# A minibinder for the CapF C-terminal domain

The target is a Candidatus Roizmanbacteria protein containing a C-terminal domain of the capsular polysaccharide assembling protein CapF. Its site spans a short helix, the neighbouring face of a β-sheet and an exposed strand edge. The 63-residue binder has two helices, a long acidic loop and two strands.

Target sequence: MKSVKLRQFTDHRGSLAENTLEKIMLESRHFFVSKSKPGTVRGNHYHKHKSEWFLVIKGECKLCLEDVVTKTGEERAITEKDNVLVHIGPNVAHVFVNTGSSELILLAFVNEVLDHQNPDTYEYKINL

Starting binder: QTSLKVLIQLLRQMLKLPSISPKKRPMAIALLAIVDDDDDDDDDDDDDYTISVDVENGKISVY

Predicted starting complex, target first:
């Protein structure tokens, strides 16, 4: 699973920065924030061209991935305290399940503009 | 420290820099407004939602 731990460094001048997150935000073409109640399943799709970078900003989830070409699957539990930015690239189907008892808030940055007439989104059910 | 605190701190730092990108300043403002939520929303809001923001033209969509 492609992920980057958000490194917090107090540089020598007292500022705190995360270079990877800042870069992804500055290069993004759109972003979205989603809220899900406990037990909600989001996703069951993949993209052919765009990449998405996900951050769990509140709550906890299970992320399930499946490469639609190789059929290789993986899963990971992620919480707001893990401070991981997850990259989901082309041909990787994904599902987020709210496994917590409170709301799950996800933030995603996307490297392509949102085009409702051509969303680059293909349904693909991952068996849980 | 949580991912939300890291995000808010980064957004506030980006808004202090006058030269980073004029197009990205509205993004940082919008994102901070969405995620810097007051916890006093006691209403049983049982709706799931998605808020989507186009960075280039500022278009906001709610699903």

All structures and binding outcomes here are computer predictions, with nothing measured. Each round is compared with the parent sequence, the best design up to that point. Residues belong to the binder unless marked as the target's.

## The first helix and the strand edge

Problem: What do p.Leu7Phe and p.Leu10Ala, both in the first helix, do in round 1?

Solution: Predicted affinity is far lower. Leu7 originally rests against target Met25 and Leu107, and Leu10 against target Leu21 and Glu22. The variant cannot be placed reliably, so crowding by phenylalanine and a gap left by alanine are only possibilities.

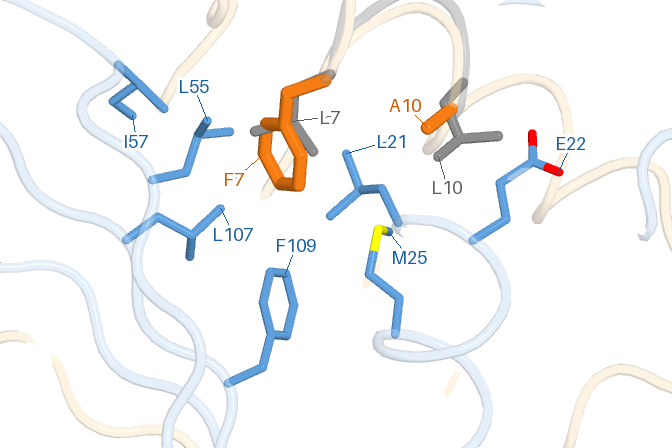
The p.Leu7Phe and p.Leu10Ala substitutions near target Leu21, Met25 and Leu107, with old side chains gray, new ones orange and target residues blue. These views use one predicted model apiece and draw its polar contacts as dashes; the description keeps to bonds found in a majority of the models.

Problem: How does p.Ile51Leu, in the first strand, fare?

Solution: The modelled interaction gets weaker. Backbone pairing with target Val33 survives, though Asp46 loses a hydrogen bond to target Lys37. The local contacts explain little; β-branched isoleucine may simply suit a strand better.

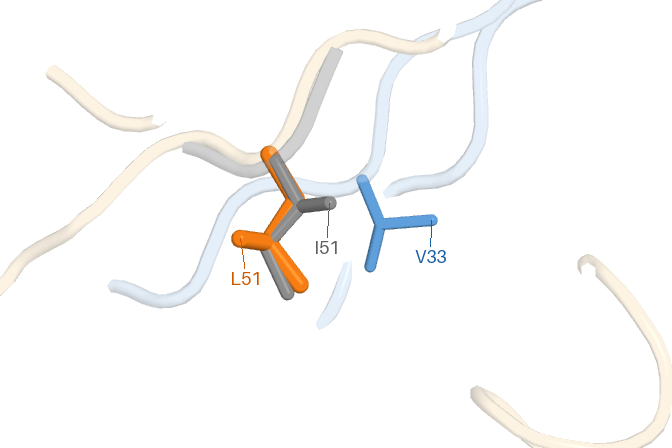
The p.Ile51Leu substitution beside target Val33.

Problem: What follows from p.Gln1Trp at the N-terminus with p.Met14Gln and p.Met27Ile in the helices?

Solution: Predicted affinity is much lower, and the binder's position becomes uncertain. In the parent sequence, Gln1's backbone bonds to target Asn83 and both methionines touch target Met25. Disturbing that nonpolar cluster is a plausible cause, though no substitution is isolated.

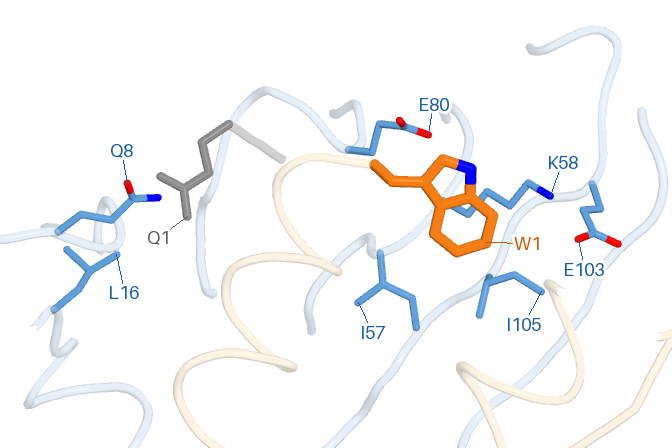
The p.Gln1Trp variant, laid onto the earlier pose, with target Gln8, Lys58 and Glu80.

Problem: How do p.Leu10Phe and p.Gln13Asn in the first helix combine with p.Tyr49Glu in the first strand?

Solution: They weaken the modelled interaction. Phe10 adds target Met25 to leucine's contacts, and position 13 stays peripheral. Glu49 gains a salt bridge to target Lys35 but loses the backbone hydrogen bond to target Arg42, which may offset the gains.

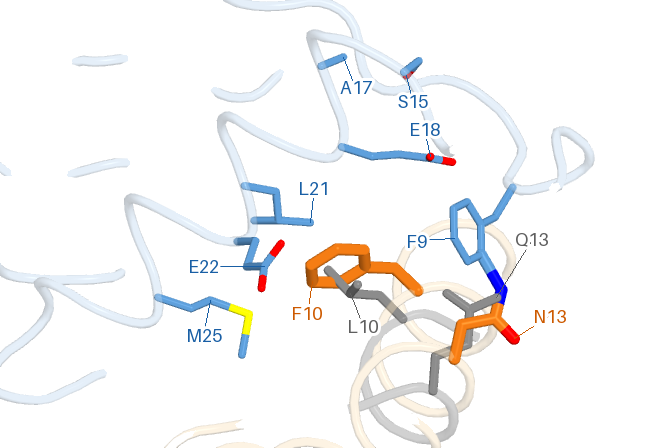
The p.Leu10Phe and p.Gln13Asn substitutions near target Phe9, Leu21, Glu22 and Met25.

Problem: What about p.Thr2Ser, p.Gln13Leu and p.Tyr49Met?

Solution: Predicted affinity ends up far lower. Ser2 only grazes target Glu80, which threonine rests against, and Leu13 hardly reaches the target. Met49 keeps tyrosine's contacts, but hydrogen bonds to target Lys37 and His116 vanish elsewhere. The cause cannot be assigned.

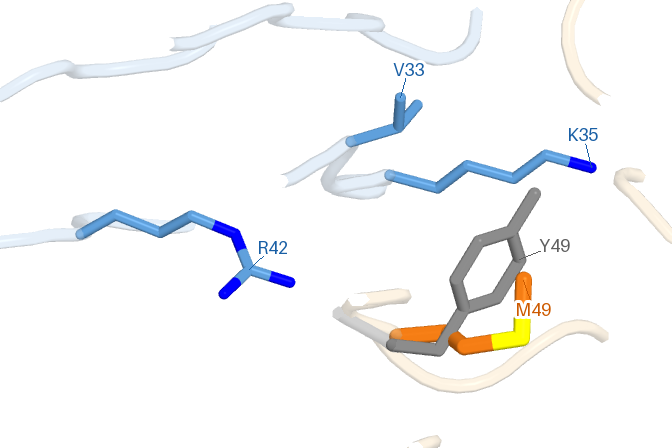
The p.Tyr49Met substitution with target Val33, Lys35 and Arg42.

## The second helix and the turn before it

Problem: What does p.Lys24Val do at the start of the second helix?

Solution: Predicted affinity is higher, and this becomes the parent sequence. Lysine hydrogen-bonds to the backbone of target Leu26 and Ser28, whereas valine nestles against target Glu22, Met25 and Leu26. A compact nonpolar group probably suits this largely greasy patch.

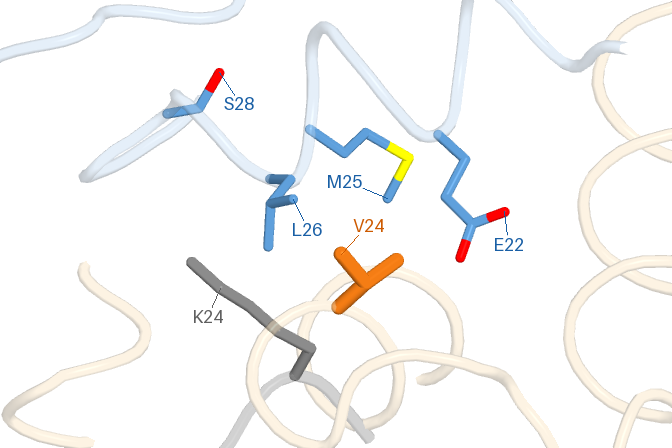
The p.Lys24Val substitution with target Glu22, Met25, Leu26 and Ser28.

Problem: How does p.Met27Gln, one helical turn along, compare?

Solution: The modelled interaction is essentially unchanged, so Met27 stays. Glutamine keeps contact with target Met25 and Phe31 and loses target Ser28 and Phe109. Its new hydrogen bond to the target's Met25 backbone may compensate.

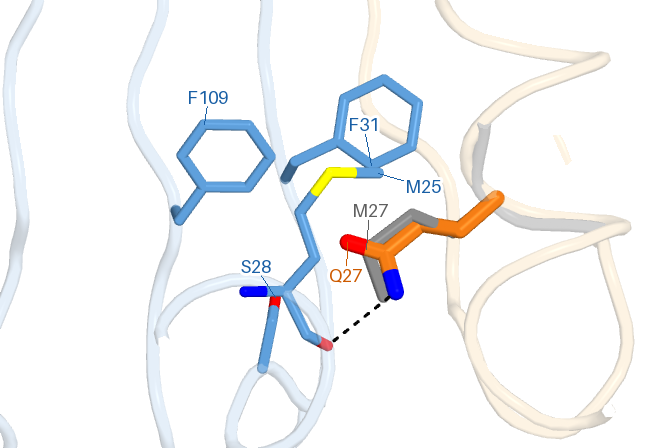
The p.Met27Gln substitution with target Met25, Ser28, Phe31 and Phe109.

Problem: What happens with p.Lys23Leu in the preceding turn?

Solution: The modelled interaction gets much weaker. In this parent sequence, Lys23 hydrogen-bonds to the backbone of target Leu26 and Ser28, despite the like charge of target Arg29 nearby. Leucine touches target Ser28 and Phe31 but cannot donate those bonds, a likely reason for the loss.

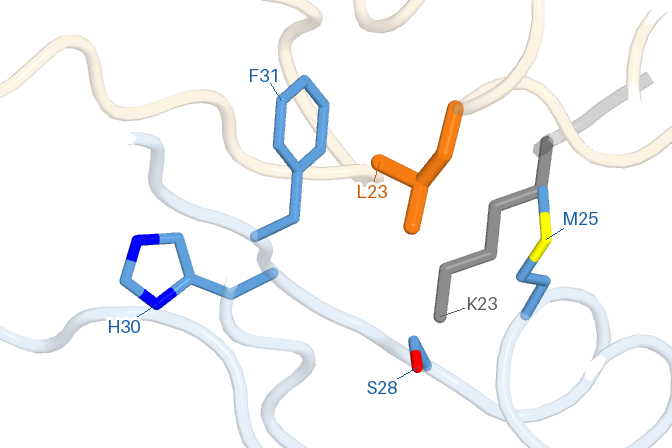
The p.Lys23Leu substitution near target Ser28 and Phe31, with the old binder laid onto the new pose.

Problem: What comes of combining p.Leu7Ile, p.Lys23Asp and p.Tyr49Lys?

Solution: Predicted affinity is lower. Ile7 retains target Leu55 and Leu107 and adds target Leu21. Asp23 loses lysine's hydrogen bonds, while Lys49 keeps only backbone pairing with the similarly charged target Lys35. Either loss could contribute.

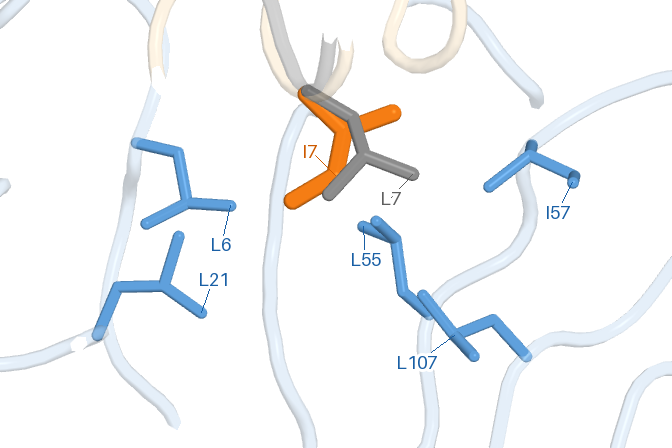
The p.Leu7Ile substitution among target Leu21, Leu55 and Leu107.

## Helix faces and connecting loops

Problem: How do p.Val6Tyr in the first helix, p.Leu17Trp after it and p.Thr50Asp in the first strand fare?

Solution: Together they give lower predicted affinity. Position 6 moves from target Leu6 to target Asn83, and Trp17 newly reaches target Leu16. Asp50 turns a hydrogen bond with target Arg42 into a salt bridge but leaves target Phe32. Aspartate's low strand propensity is one possible cost.

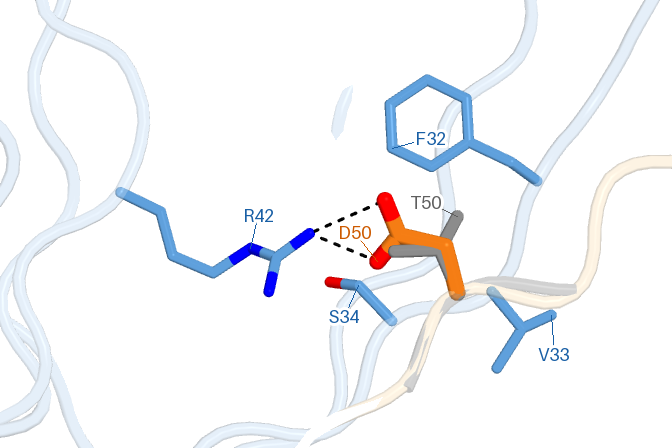
The p.Thr50Asp substitution with target Phe32, Ser34 and Arg42.

Problem: What is the effect of p.Leu7Gly alone?

Solution: Predicted affinity is far lower, with no dependable binding arrangement. Glycine removes the side chain lying against target Leu55 and Leu107 and tends to destabilize helices, so both packing and fold may suffer.

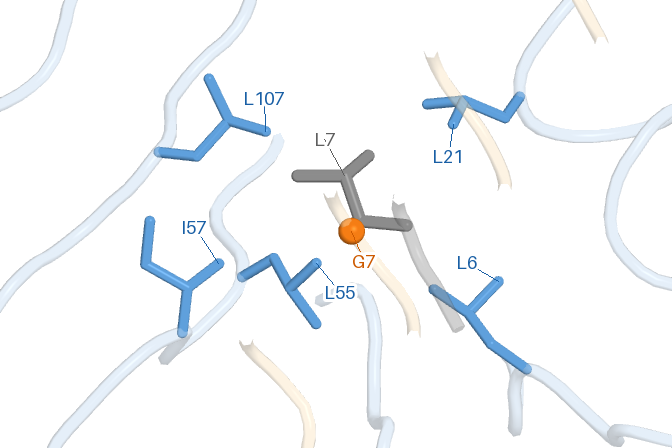
The p.Leu7Gly substitution near target Leu55, Ile57 and Leu107.

Problem: What do p.Leu17Asn and p.Asp38Tyr, at the end of the second helix, bring?

Solution: The modelled interaction gets stronger, and both enter the parent sequence. Neither old residue has a consistent target contact. Asn17 just brushes target Glu18, while Tyr38 lies across target Val33, Ile57 and Ile105. Covering this hydrophobic surface is the likelier explanation, though tyrosine is not tested alone.

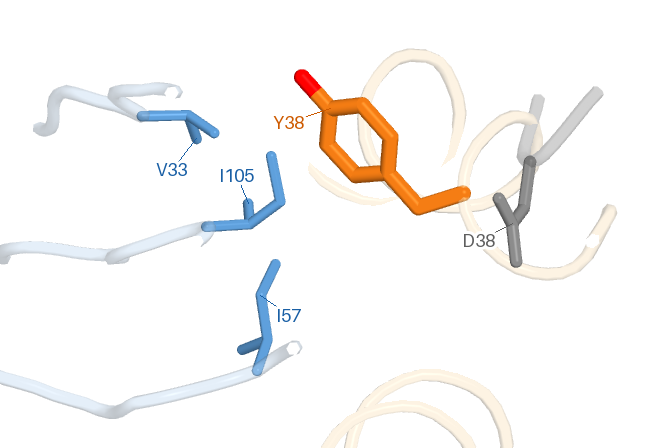
The p.Asp38Tyr substitution with target Val33, Ile57 and Ile105.

Problem: How about p.Leu31Gln in the second helix with p.Asp46Glu in the acidic loop?

Solution: The pair makes the modelled interaction much weaker. Leu31 meets target Phe31, Leu107 and Phe109; glutamine keeps only the first. Glu46 gains a backbone hydrogen bond to target Lys37. A polar amide on this hydrophobic face is the more probable culprit.

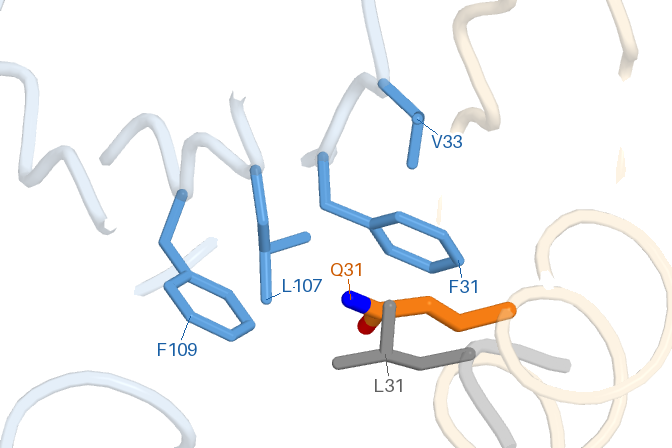
The p.Leu31Gln substitution with target Phe31, Leu107 and Phe109.

Problem: What does p.Val55Met do between the binder's strands?

Solution: Predicted affinity holds level, and valine remains. Val55 has no lasting contact in this parent sequence, whereas methionine touches target Arg29 and pairs with its backbone. These peripheral contacts apparently add little.

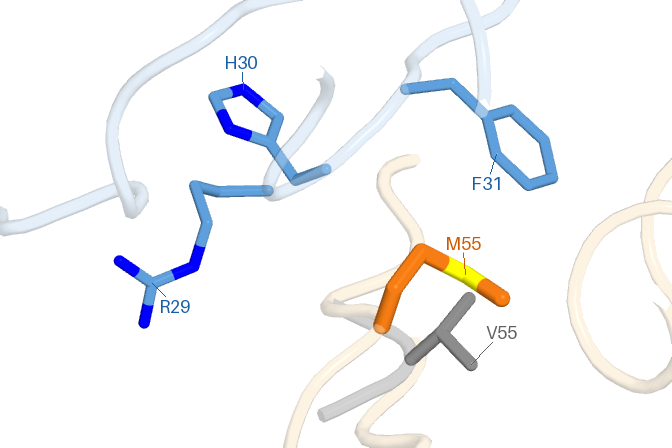
The p.Val55Met substitution beside target Arg29, His30 and Phe31.

## The N-terminal end and the acidic loop

Problem: What results from p.Thr2Asn, p.Gln9Glu and p.Asp48Asn?

Solution: The modelled interaction stays about the same, and none is kept. Asn2 still touches target Glu80, and Glu9 trades target Gln8 for a salt bridge with target Arg7. Asn48 preserves aspartate's contacts with target Ser36, Lys37 and Thr40, suggesting that its charge is dispensable.

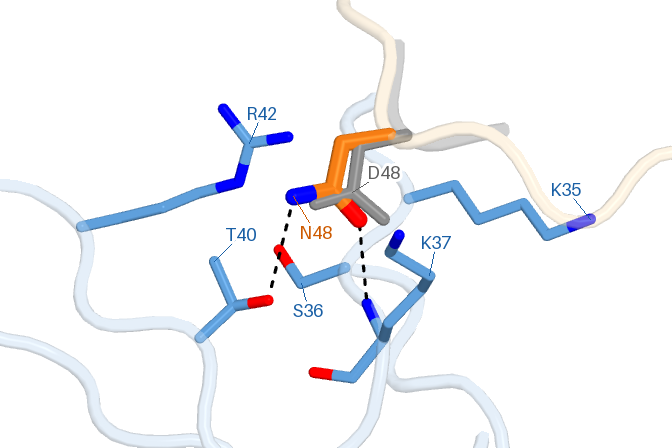
The p.Asp48Asn substitution with target Ser36, Lys37 and Thr40.

Problem: How do p.Asp40Trp in the acidic loop and p.Lys59Leu in the second strand compare?

Solution: Predicted affinity hardly moves, leaving the parent sequence in place. Both positions begin without regular contacts. Leu59 skims target Leu114, and Trp40 reaches target Lys58 and Ile105, but Tyr38 loses target Ile57 and Ile105. One aromatic may merely displace another.

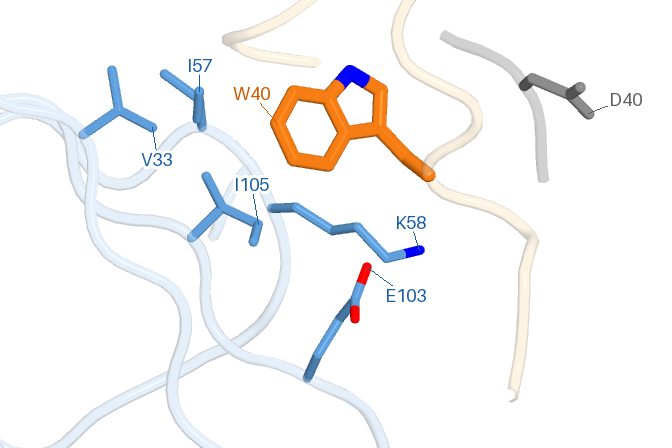
The p.Asp40Trp substitution near target Lys58 and Ile105, with the old binder laid onto the new pose.

Problem: What follows from p.Val6Thr and, in the first strand, p.Val53Ile?

Solution: Predicted affinity is lower. Ile53 reproduces valine's contacts with target Phe31. Thr6 leaves target Arg7 and hydrogen-bonds to target Asn83, while Ser3 loses its bonds to that residue, so the hydroxyl may disturb the helix's seating.

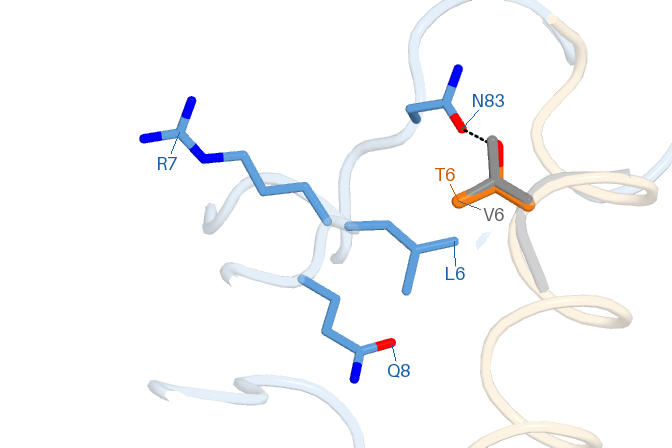
The p.Val6Thr substitution with target Leu6, Arg7 and Asn83.

Problem: What do p.Ser3Ala in the first helix and p.Asp47Gly and p.Asp48Asn in the acidic loop do?

Solution: The modelled interaction gets stronger, and all three are carried forward. Ala3 sheds serine's side-chain hydrogen bonds but retains contact with target Leu55 and backbone bonds to target Glu80 and Asn83. Gly47 remains marginal, and Asn48 keeps its hydrogen bonds. Easier burial of alanine or a more flexible, less charged loop could be responsible.

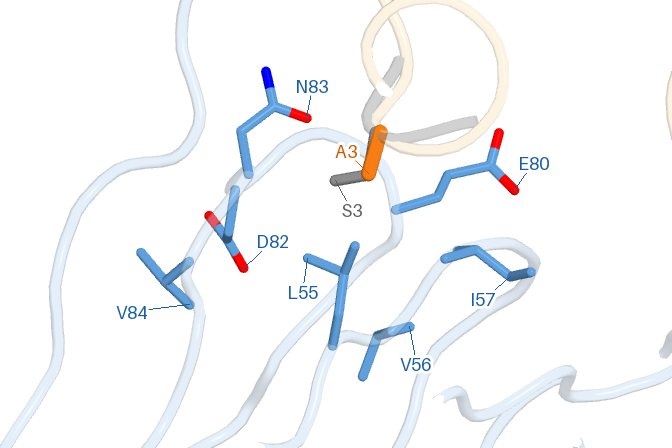
The p.Ser3Ala substitution with target Leu55, Glu80 and Asn83.

Problem: What does p.Asp41Ser do in the acidic loop?

Solution: Predicted affinity is comparable, so Asp41 stays. Aspartate only brushes target Lys58, whereas serine's backbone hydrogen-bonds to it. Such a bond in a flexible loop may be worth little.

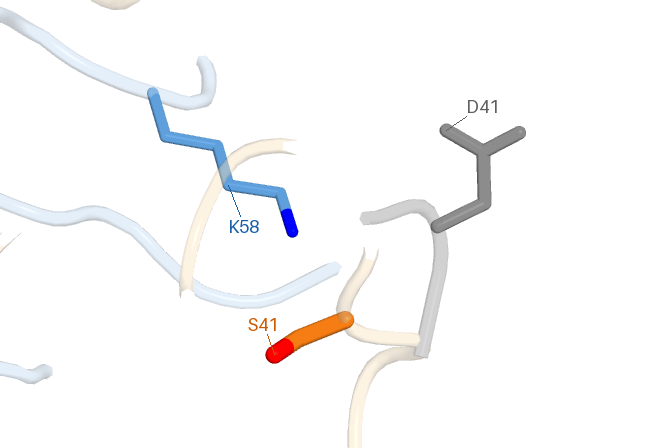
The p.Asp41Ser substitution beside target Lys58, with the old binder laid onto the new pose.

## The whole interface

The best design comes from round 18 and carries p.Ser3Ala, p.Leu17Asn, p.Lys24Val, p.Asp38Tyr, p.Asp47Gly and p.Asp48Asn. Its interface is modelled with confidence, and its predicted affinity is far higher than the starting binder's.

Final binder: QTALKVLIQLLRQMLKNPSISPKVRPMAIALLAIVDDYDDDDDDDDGNYTISVDVENGKISVY

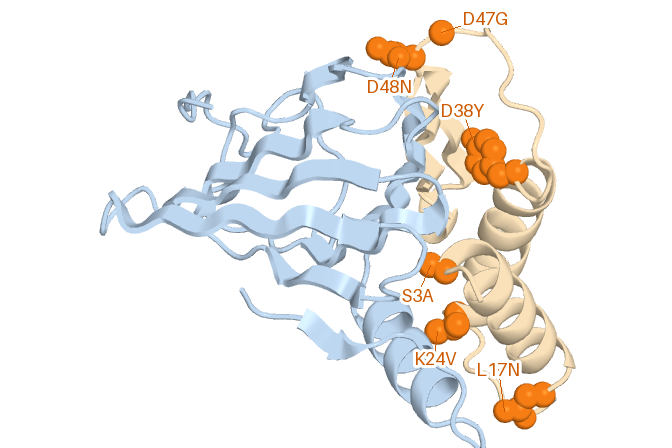
The final complex, with the target pale blue, the binder pale orange and side chains that differ from the start as orange spheres.

The predictions favor nonpolar helix faces over the target's hydrophobic surface: leucines at 7 and 31 against target Leu107, Leu10 and Met14 along the target's helix, and compact Val24 beside target Met25 and Leu26. Tyr38 over target Val33 and Ile105 and a small residue at 3 also appear suitable, though neither is tested alone. Along the strand edge, the models favor Tyr49 followed by β-branched residues at 50, 51 and 53, with backbone pairing to target Phe31, Val33 and Lys35.

The same predictions argue against removing the Leu7 side chain, replacing Lys23 with a residue unable to donate hydrogen bonds, and probably making position 31 polar. Extra salt bridges and peripheral contacts do not reliably raise predicted affinity.